The target was a DUF4265 domain-containing protein from Streptomyces.

Target sequence: MSNESPAHSGHVALQIGAAASGKPVYETLPARAIGPDTYELTGSPGLVEGCAAGDVLKVAADGTFQIEHRGPNLCVQTFGDPPFTATSLEALITAFAPLNGLVEAPADRHFIVITVPATAGVPTVERVMESWASAVPGRLEWNISNI

Starting minibinder sequence: MEYIKYNYREVNNDEIRELMKDFLKDIVKEGITDKEEIRDLFIKKMEELLKGVDEKNRRKINELFISQLDYYVDAVLNDGVDPDDDFDFVFFER

Here is the predicted structure of the unmutated complex.
């Protein structure tokens, strides 16, 4: 079982932060180039905050960015220790299906990324996350990362 | 070495790539084969490199690379793979 992302036509590198040397550390994300230094994200970040799939970004050479146009989605980022079980991941997929949410995770499930239409409403997303979180053992952190 | 590149997200930094190569060379040179010792040594090096990255993202990045470390250690120690190979750090599965 897996969540399958759509095929992507390109990528953009956004800065997560800087290494001890000062050199940027990037998260490379699915994106479509739509103009000079301008990209539409086609997938939501797992680490970068402040943006979600569908956003149009103006991106500097060091991977910092400005939002040119905010798209239609909220991004929920999670982190679990120990890693989330397959059961917890499946429960989250089930919870977000009626909201048209896309749930993605690395193979080890240490974190989960959710892209969900903003029309679902922040209070609804928060209630879903709070209900789900109450059943997750261990340490869990989550936030809506683009609000 | 085989890898599947069907996840559309990566963490990229040339220093992380060089750290992985140097670390793999060091464990071969030093003759270290205990997997928990290898993991602990790797974590220490990554934490130093990533000091400028906020704590939340350091934890996520460390777990990504730790989950791949066992694969690369096995490849180098047991399968004769060259420690100088380039590695991709893709973190979402299709």
């Amino acid at each position: 079982m897996s969540n399958e992302s759509p095929a992507h036509s390109g990528h953009v590198a956004l800065q997560i932060g800087a290494a001890a040397s000062g050199k940027p550390v990037y998260e490379t994300l699915p994106a479509r180039a739509i103009g000079p230094d301008t990209y539409e994200l086609t997938g939501s970040p797992g680490l970068v905050e402040g943006c979600a799939a569908g956003d149009v970004l103006k991106v500097a050479a060091d991977g910092t960015f400005q939002i040119e146009h905010r798209g239609p989605n909220l991004c929920v980022q999670t982190f679990g220790d120990p890693p989330f079980t397959a059961t917890s991941l499946e429960a989250l997929i089930t919870a977000f299906a009626p909201l048209n949410g896309l749930v993605e995770a690395p193979a080890d499930r240490h974190f989960i990324v959710i892209t969900v239409p903003a029309t679902a409403g922040v209070p609804t997303v928060e209630r879903v996350m709070e209900s789900w979180a109450s059943a997750v053992p261990g340490r869990l952190e989550w936030n809506i990362s683009n609000i | 070495m085989e890898y599947i590149k069907y996840n559309y997200r990566e963490v990229n930094n040339d220093e992380i790539r060089e750290l992985m190569k140097d670390f793999l060379k060091d464990i071969v040179k030093e003759g270290i084969t205990d997997k928990e010792e290898i993991r602990d040594l790797f974590i220490k090096k990554m934490e130093e490199l990533l000091k400028g990255v906020d704590e939340k993202n350091r934890r996520k990045i460390n777990e990504l690379f730790i989950s791949q470390l066992d694969y690369y250690v096995d490849a180098v120690l047991n399968d004769g793979v060259d420690p100088d190979d380039d590695f991709d750090f893709v973190f979402f599965e299709r």

All structures and binding outcomes described here were computed, and none was measured experimentally.

## Variant 1

In E63K+S67T+F91K+E93P, binder Glu63 had hydrogen-bonded to target His110, Ser67 had contacted target Asp108, and Phe91 had rested against target Glu27, Leu47 and Phe111; Glu93 was peripheral. Predicted affinity fell, so the starting design remained the reference, the best design so far. Lys63 formed a salt bridge with target Asp81 instead, Lys91 disengaged, and the binder's N-terminus gained contacts. These gains apparently could not replace the lost hydrogen bond and aromatic packing.

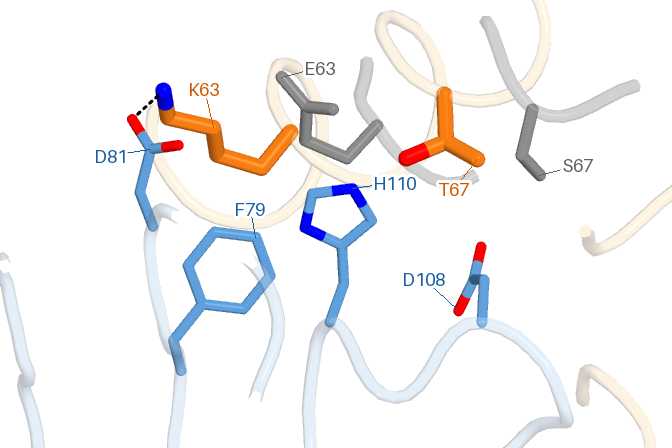
E63K and S67T near target Asp81, Asp108 and His110, with old side chains gray, new ones orange and target residues blue. Throughout, dashed lines are the polar contacts of just the one model drawn; a bond that most other predictions lack is treated as absent in the text.

## Variant 2

E10H+I61A changed binder Glu10, whose backbone paired with target Thr28, and Ile61, which grazed target Ile16, Val25 and Leu47. The calculation strongly disfavored it. His10 kept the pairing, while Ala61 brushed only Leu47 and binder residues 50, 52 and 53 gained contacts. The contacts do not explain so large a penalty.

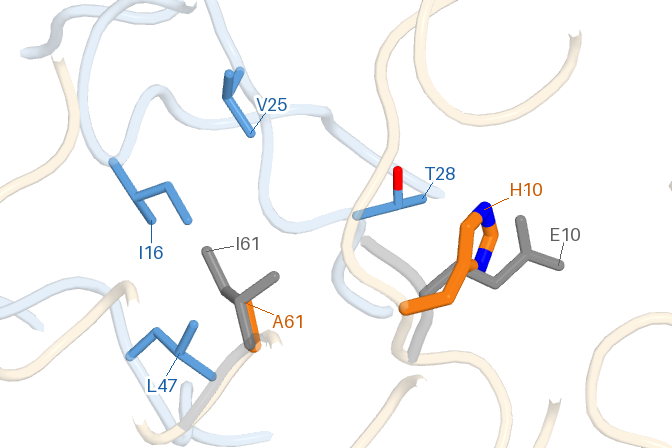
E10H and I61A with target Ile16, Val25, Thr28 and Leu47.

## Variant 3

Before N7G+Y8G+N12V+V53I, binder Asn7 had no stable partner, Tyr8 hydrogen-bonded through its backbone to target His11, Asn12 bonded to target Tyr26 and Thr28, and Val53 lay against target Gly17 and Val25. Predicted affinity rose, and all four edits entered the reference. The backbone bonds survived, although Val12 lost the side-chain bond to Thr28. Ile53 additionally reached target Ala18, and binder Val11 met target Ile16. Fuller nonpolar packing may have helped, but no edit was isolated.

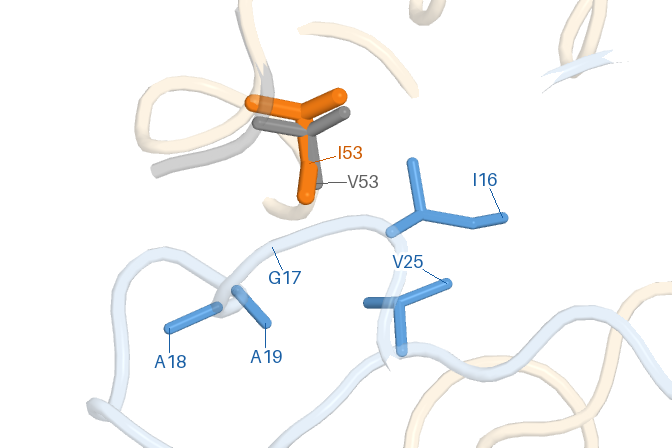
V53I with target Gly17, Ala18 and Val25.

## Variant 4

I4L+I53Q altered binder Ile4, loosely beside target residues 102–105, and Ile53, seated on target Gly17, Ala18 and Val25. By the model, this variant was much less likely to bind. Gln53 hydrogen-bonded to the Ala18 backbone but left Val25, and binder Val11 and Asn57 both lost target Ile16. A polar amide probably suited this nonpolar patch poorly, though Leu4 may have contributed.

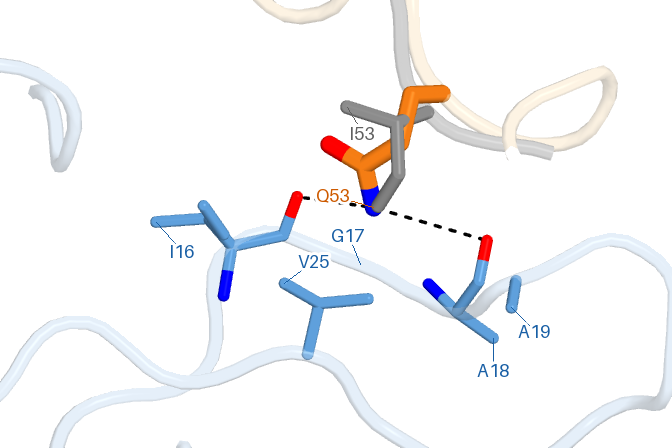
I53Q with target Ile16, Gly17, Ala18 and Val25.

## Variant 5

In R17Y+E48T+I53K+I61L, binder Arg17 had lacked a lasting contact, Glu48 had skimmed target Ala20, Ile53 had covered the patch around target Val25, and Ile61 had met target Leu47. Predicted affinity fell sharply. The binder could not be placed reliably, so new contacts could not be assigned. A charge on the nonpolar patch was one plausible cause.

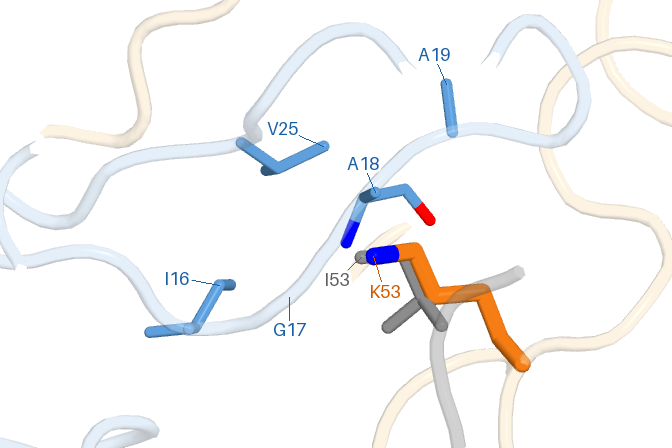
I53K with target Gly17, Ala18 and Val25.

## Variant 6

I53V+K56Q+N57Q+K60S reverted binder position 53 and changed three residues of the third helix. Lys56 had bonded to target Glu49 and Asn143, Asn57 to the backbone of target Leu47, and Lys60 to that of target Gly46 while lying across Leu47, Phe79 and Phe111. The combination was computed to be unfavorable. Gln57 retained its hydrogen bond, but Gln56 lost the salt bridge and Ser60 reached only Phe111, suggesting that the lysines' charge and length were useful.

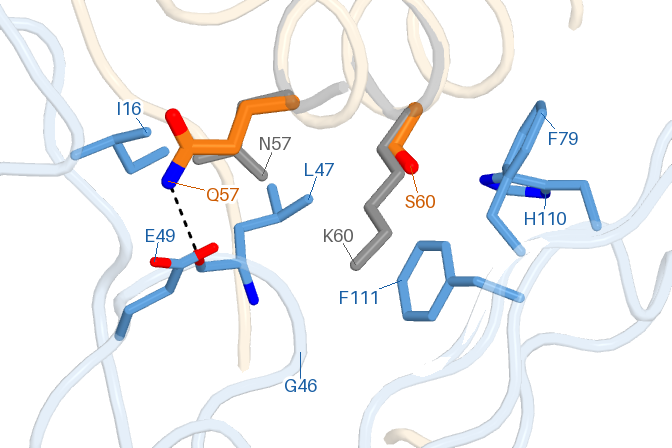
K60S and N57Q with target Gly46, Leu47, Phe79 and Phe111.

## Variant 7

E10T+L49W+N57V+E63V replaced binder residues hydrogen-bonded to target Thr28, Ala20, Leu47 and His110, respectively. It was disfavored by the calculation. Thr10 added a bond to Thr28 and Trp49 covered target Ala19 and Val25, but neither new valine could keep its predecessor's hydrogen bond. Those losses may have outweighed the gains.

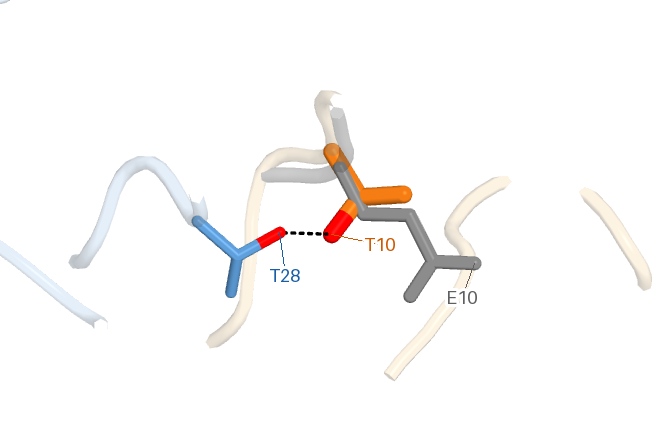
E10T with target Thr28.

## Variant 8

G52N+D70F involved binder Gly52, a loop residue marginally touching target Ala18 and Ala20, and Asp70, a helical residue without a stable target partner. The calculation favored the pair, which joined the reference. Neither new residue engaged the target firmly, but binder Leu49 now contacted target Ala19, and Lys51 target Ala20. The benefit may have been indirect, perhaps through a better-seated loop.

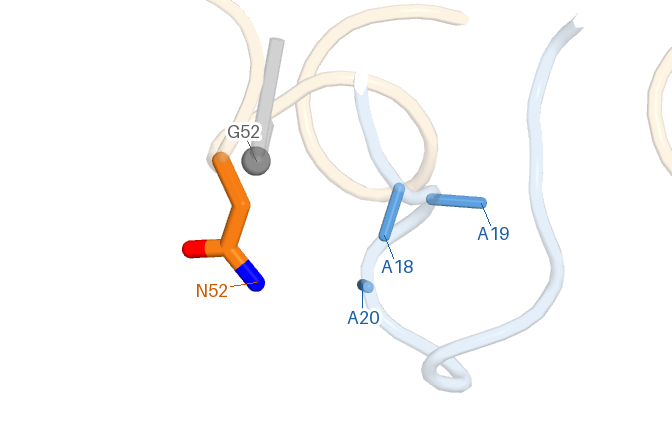
G52N with target Ala18, Ala19 and Ala20.

## Variant 9

K5L+L49I changed binder Lys5, which brushed target Glu104 and Ala105, and Leu49, which contacted target Ala19 and paired with the Ala20 backbone. Predicted affinity was essentially unchanged, and the reference stayed. Leu5 had no stable contact, while Ile49 kept the backbone bond but lost Ala19, suggesting that this packing was dispensable.

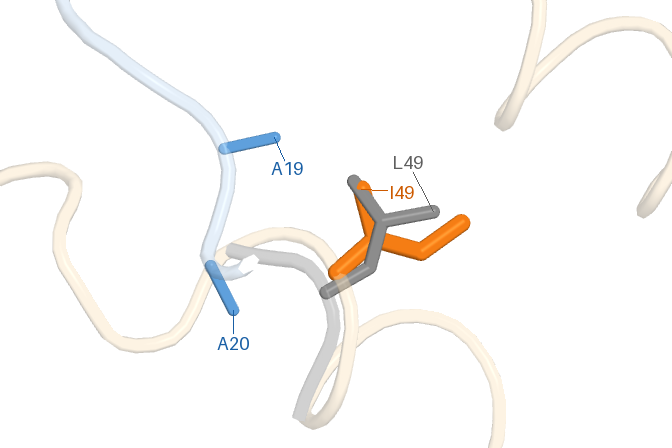
L49I with target Ala19 and Ala20.

## Variant 10

Before E15D+E63F, binder Glu15 bonded to target Ser21 and touched Lys23, while Glu63 lay against target Phe79 and bonded to His110. Predicted affinity fell. Asp15 kept its bond and added a salt bridge to Lys23. Phe63 contacted target Phe79, Asp81 and His110 without hydrogen bonding, and binder Leu64 lost target Pro106. The ring seemed a poor substitute for the carboxylate.

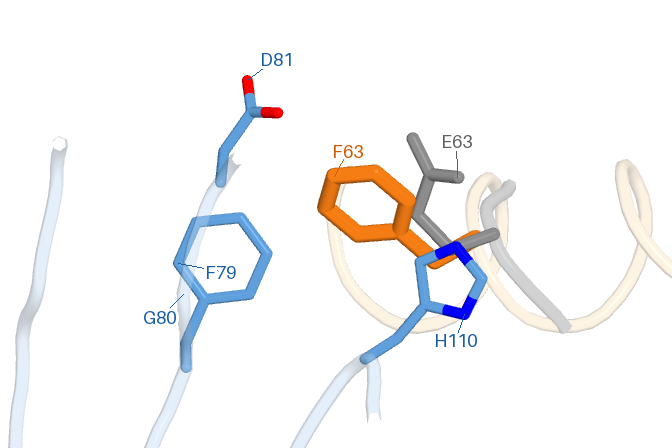
E63F with target Phe79, Asp81 and His110.

## Variant 11

K5R+Y6K+V12Y+K56T replaced binder Tyr6, which in this reference hydrogen-bonded to target Glu27, Gly46 and Ala105 and nestled against Pro106, Phe111 and Val113. Binder Lys5 had been peripheral, Val12 paired with target Tyr26, and Lys56 bridged to target Glu49. The variant was computed to be roughly neutral and was not retained. Arg5 and Lys6 were disengaged, but binder Tyr3 took over the Glu27, Gly46 and Phe111 contacts, probably compensating. Tyr12 kept the backbone pairing, and Thr56 bonded to target Glu141.

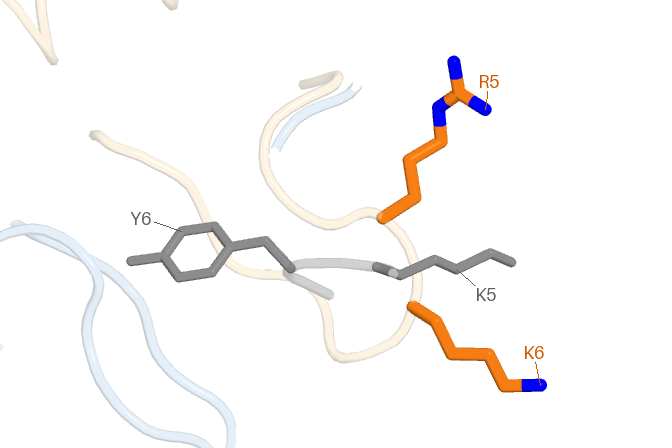
Y6K and K5R, with the old binder laid onto the new pose and no target residue near enough to draw.

## Variant 12

E15D+F92T changed binder Glu15, beside target Ser21 and Lys23, and Phe92, which no longer held its starting contacts. By the model, binding was about equally likely, so the reference stood. Asp15 again bridged to Lys23, and Thr92 remained unengaged. This apparent tolerance of E15D pointed to E63F as the liability in variant 10.

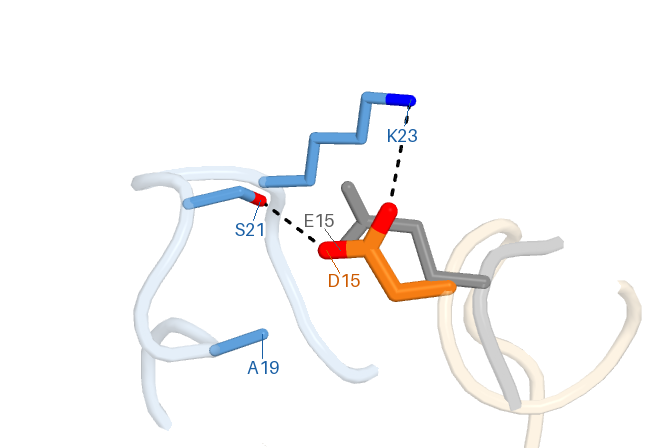
E15D with target Ala19, Ser21 and Lys23.

## Variant 13

L49I+E63F revisited binder Leu49, next to target Ala19 and Ala20, and Glu63, bonded to target His110. The pair was computed to be unfavorable. Ile49 lost Ala19, Phe63 lacked the hydrogen bond, and binder Leu64 again left target Pro106. Because L49I had been tolerated in variant 9, E63F was the likelier cause.

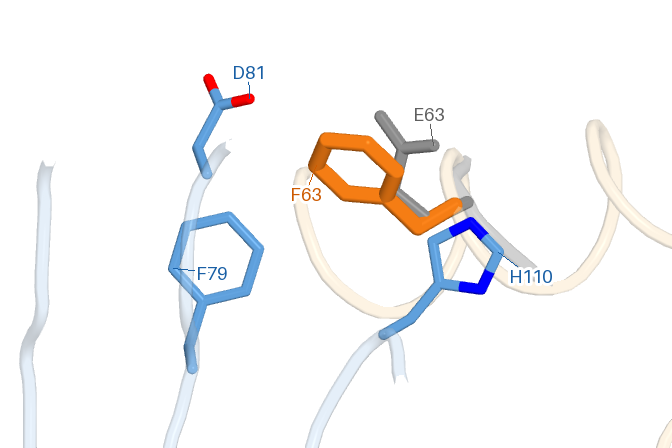
E63F beside target Phe79, Asp81 and His110.

## Variant 14

In V12D+E15Q+E48I+K60S, binder Val12 had paired with target Tyr26, Glu15 had bonded to target Ser21, Glu48 had grazed target Ala20, and Lys60 had spanned target Gly46, Leu47, Phe79 and Phe111. Predicted affinity fell steeply, and no trustworthy binding arrangement emerged. Aspartate's low strand propensity or the shortening of Lys60 could have contributed, but neither was tested alone.

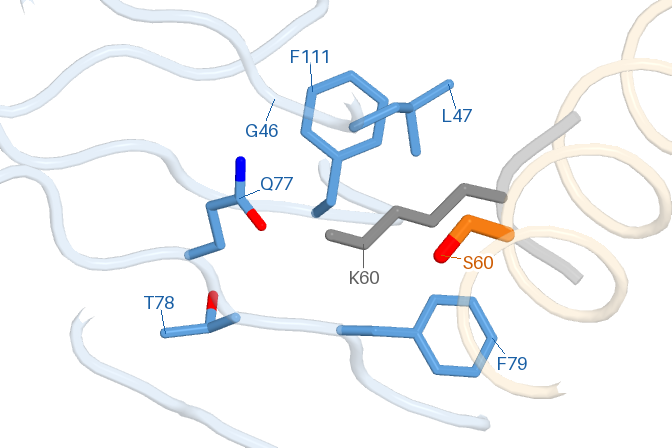
K60S with target Gly46, Leu47, Phe79 and Phe111.

## Variant 15

Y6F+V11I+V12T+E63R altered binder Tyr6, bonded to target Glu27, Gly46 and Ala105, along with Val11, Val12 and Glu63, which met target Ile16, Tyr26 and His110, respectively. The calculation disfavored it. Phe6 kept much of the ring packing, Ile11 added contacts and Thr12 stayed paired, but positions 6 and 63 lost their hydrogen bonds. Either loss could account for the result.

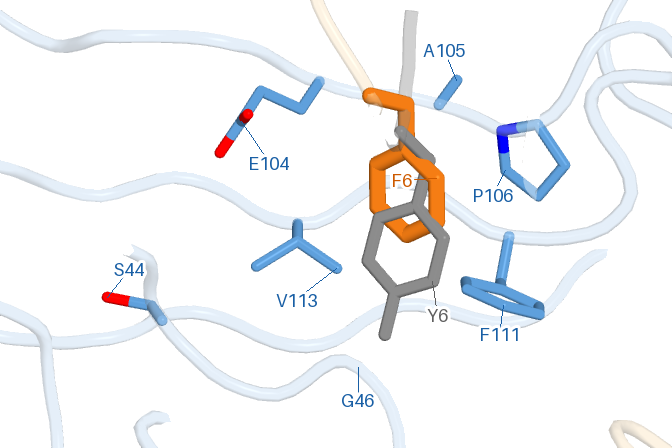
Y6F with target Gly46, Ala105, Pro106, Phe111 and Val113.

## Variant 16

Y3L+K5N replaced binder Tyr3 and Lys5, both in glancing contact around target Ala105. Predicted affinity hardly moved, and the reference was kept. Leu3 was disengaged, and Asn5 paired with the Ala105 backbone, while binder Tyr6 lost its contacts with target Gly46. Gain and loss may have cancelled.

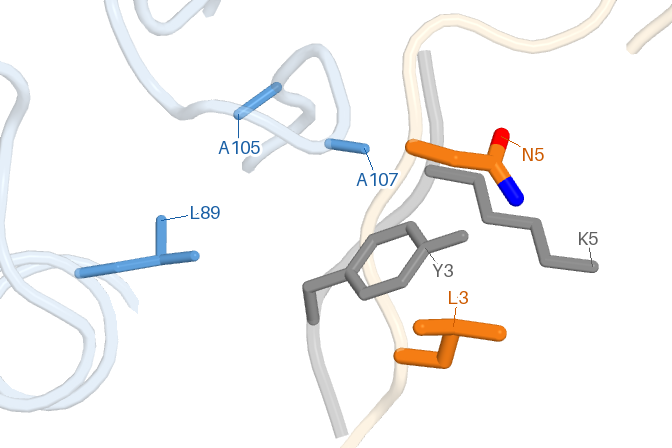
K5N and Y3L with target Leu89, Ala105 and Ala107.

## The resulting design

The best design was variant 8, which carried N7G+Y8G+N12V+G52N+V53I+D70F and had a much higher predicted affinity than the start.

Final sequence: MEYIKYGGREVVNDEIRELMKDFLKDIVKEGITDKEEIRDLFIKKMEELLKNIDEKNRRKINELFISQLFYYVDAVLNDGVDPDDDFDFVFFER

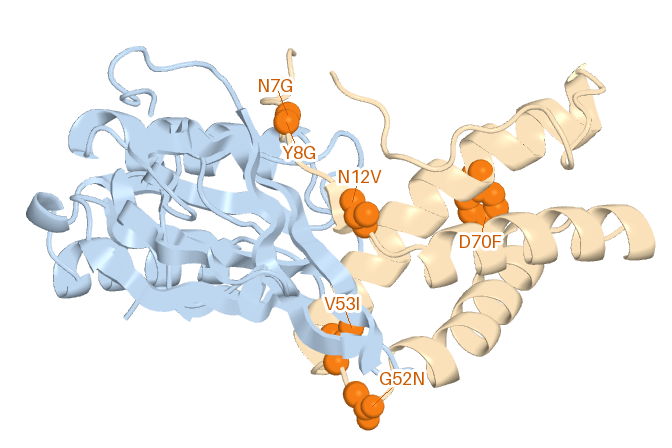
The final complex, with the target pale blue, the binder pale orange and side chains differing from the start as orange spheres.

Its confidently modelled interface rested partly on backbone pairing, from binder Glu10, Val12 and Leu49 to target Thr28, Tyr26 and Ala20, which survived several side-chain changes. Binder Arg9 and Arg59 formed salt bridges with target Glu104 and Glu141 but were never varied.

Although edits always came in groups, the predictions favored a nonpolar side chain such as isoleucine at binder position 53, against target Gly17, Ala18 and Val25, and a tyrosine able to hydrogen-bond to target Glu27 and Gly46, supplied from position 6 or 3. Along the binder's third helix, they favored side chains that both pack and hydrogen-bond: Asn57 at target Leu47, Lys60 at target Gly46 and, most consistently, Glu63 at target His110. They argued against polar or charged residues at position 53, shortening Lys60, replacing Ile61 or Glu63, and trading hydrogen bonds for hydrophobic bulk.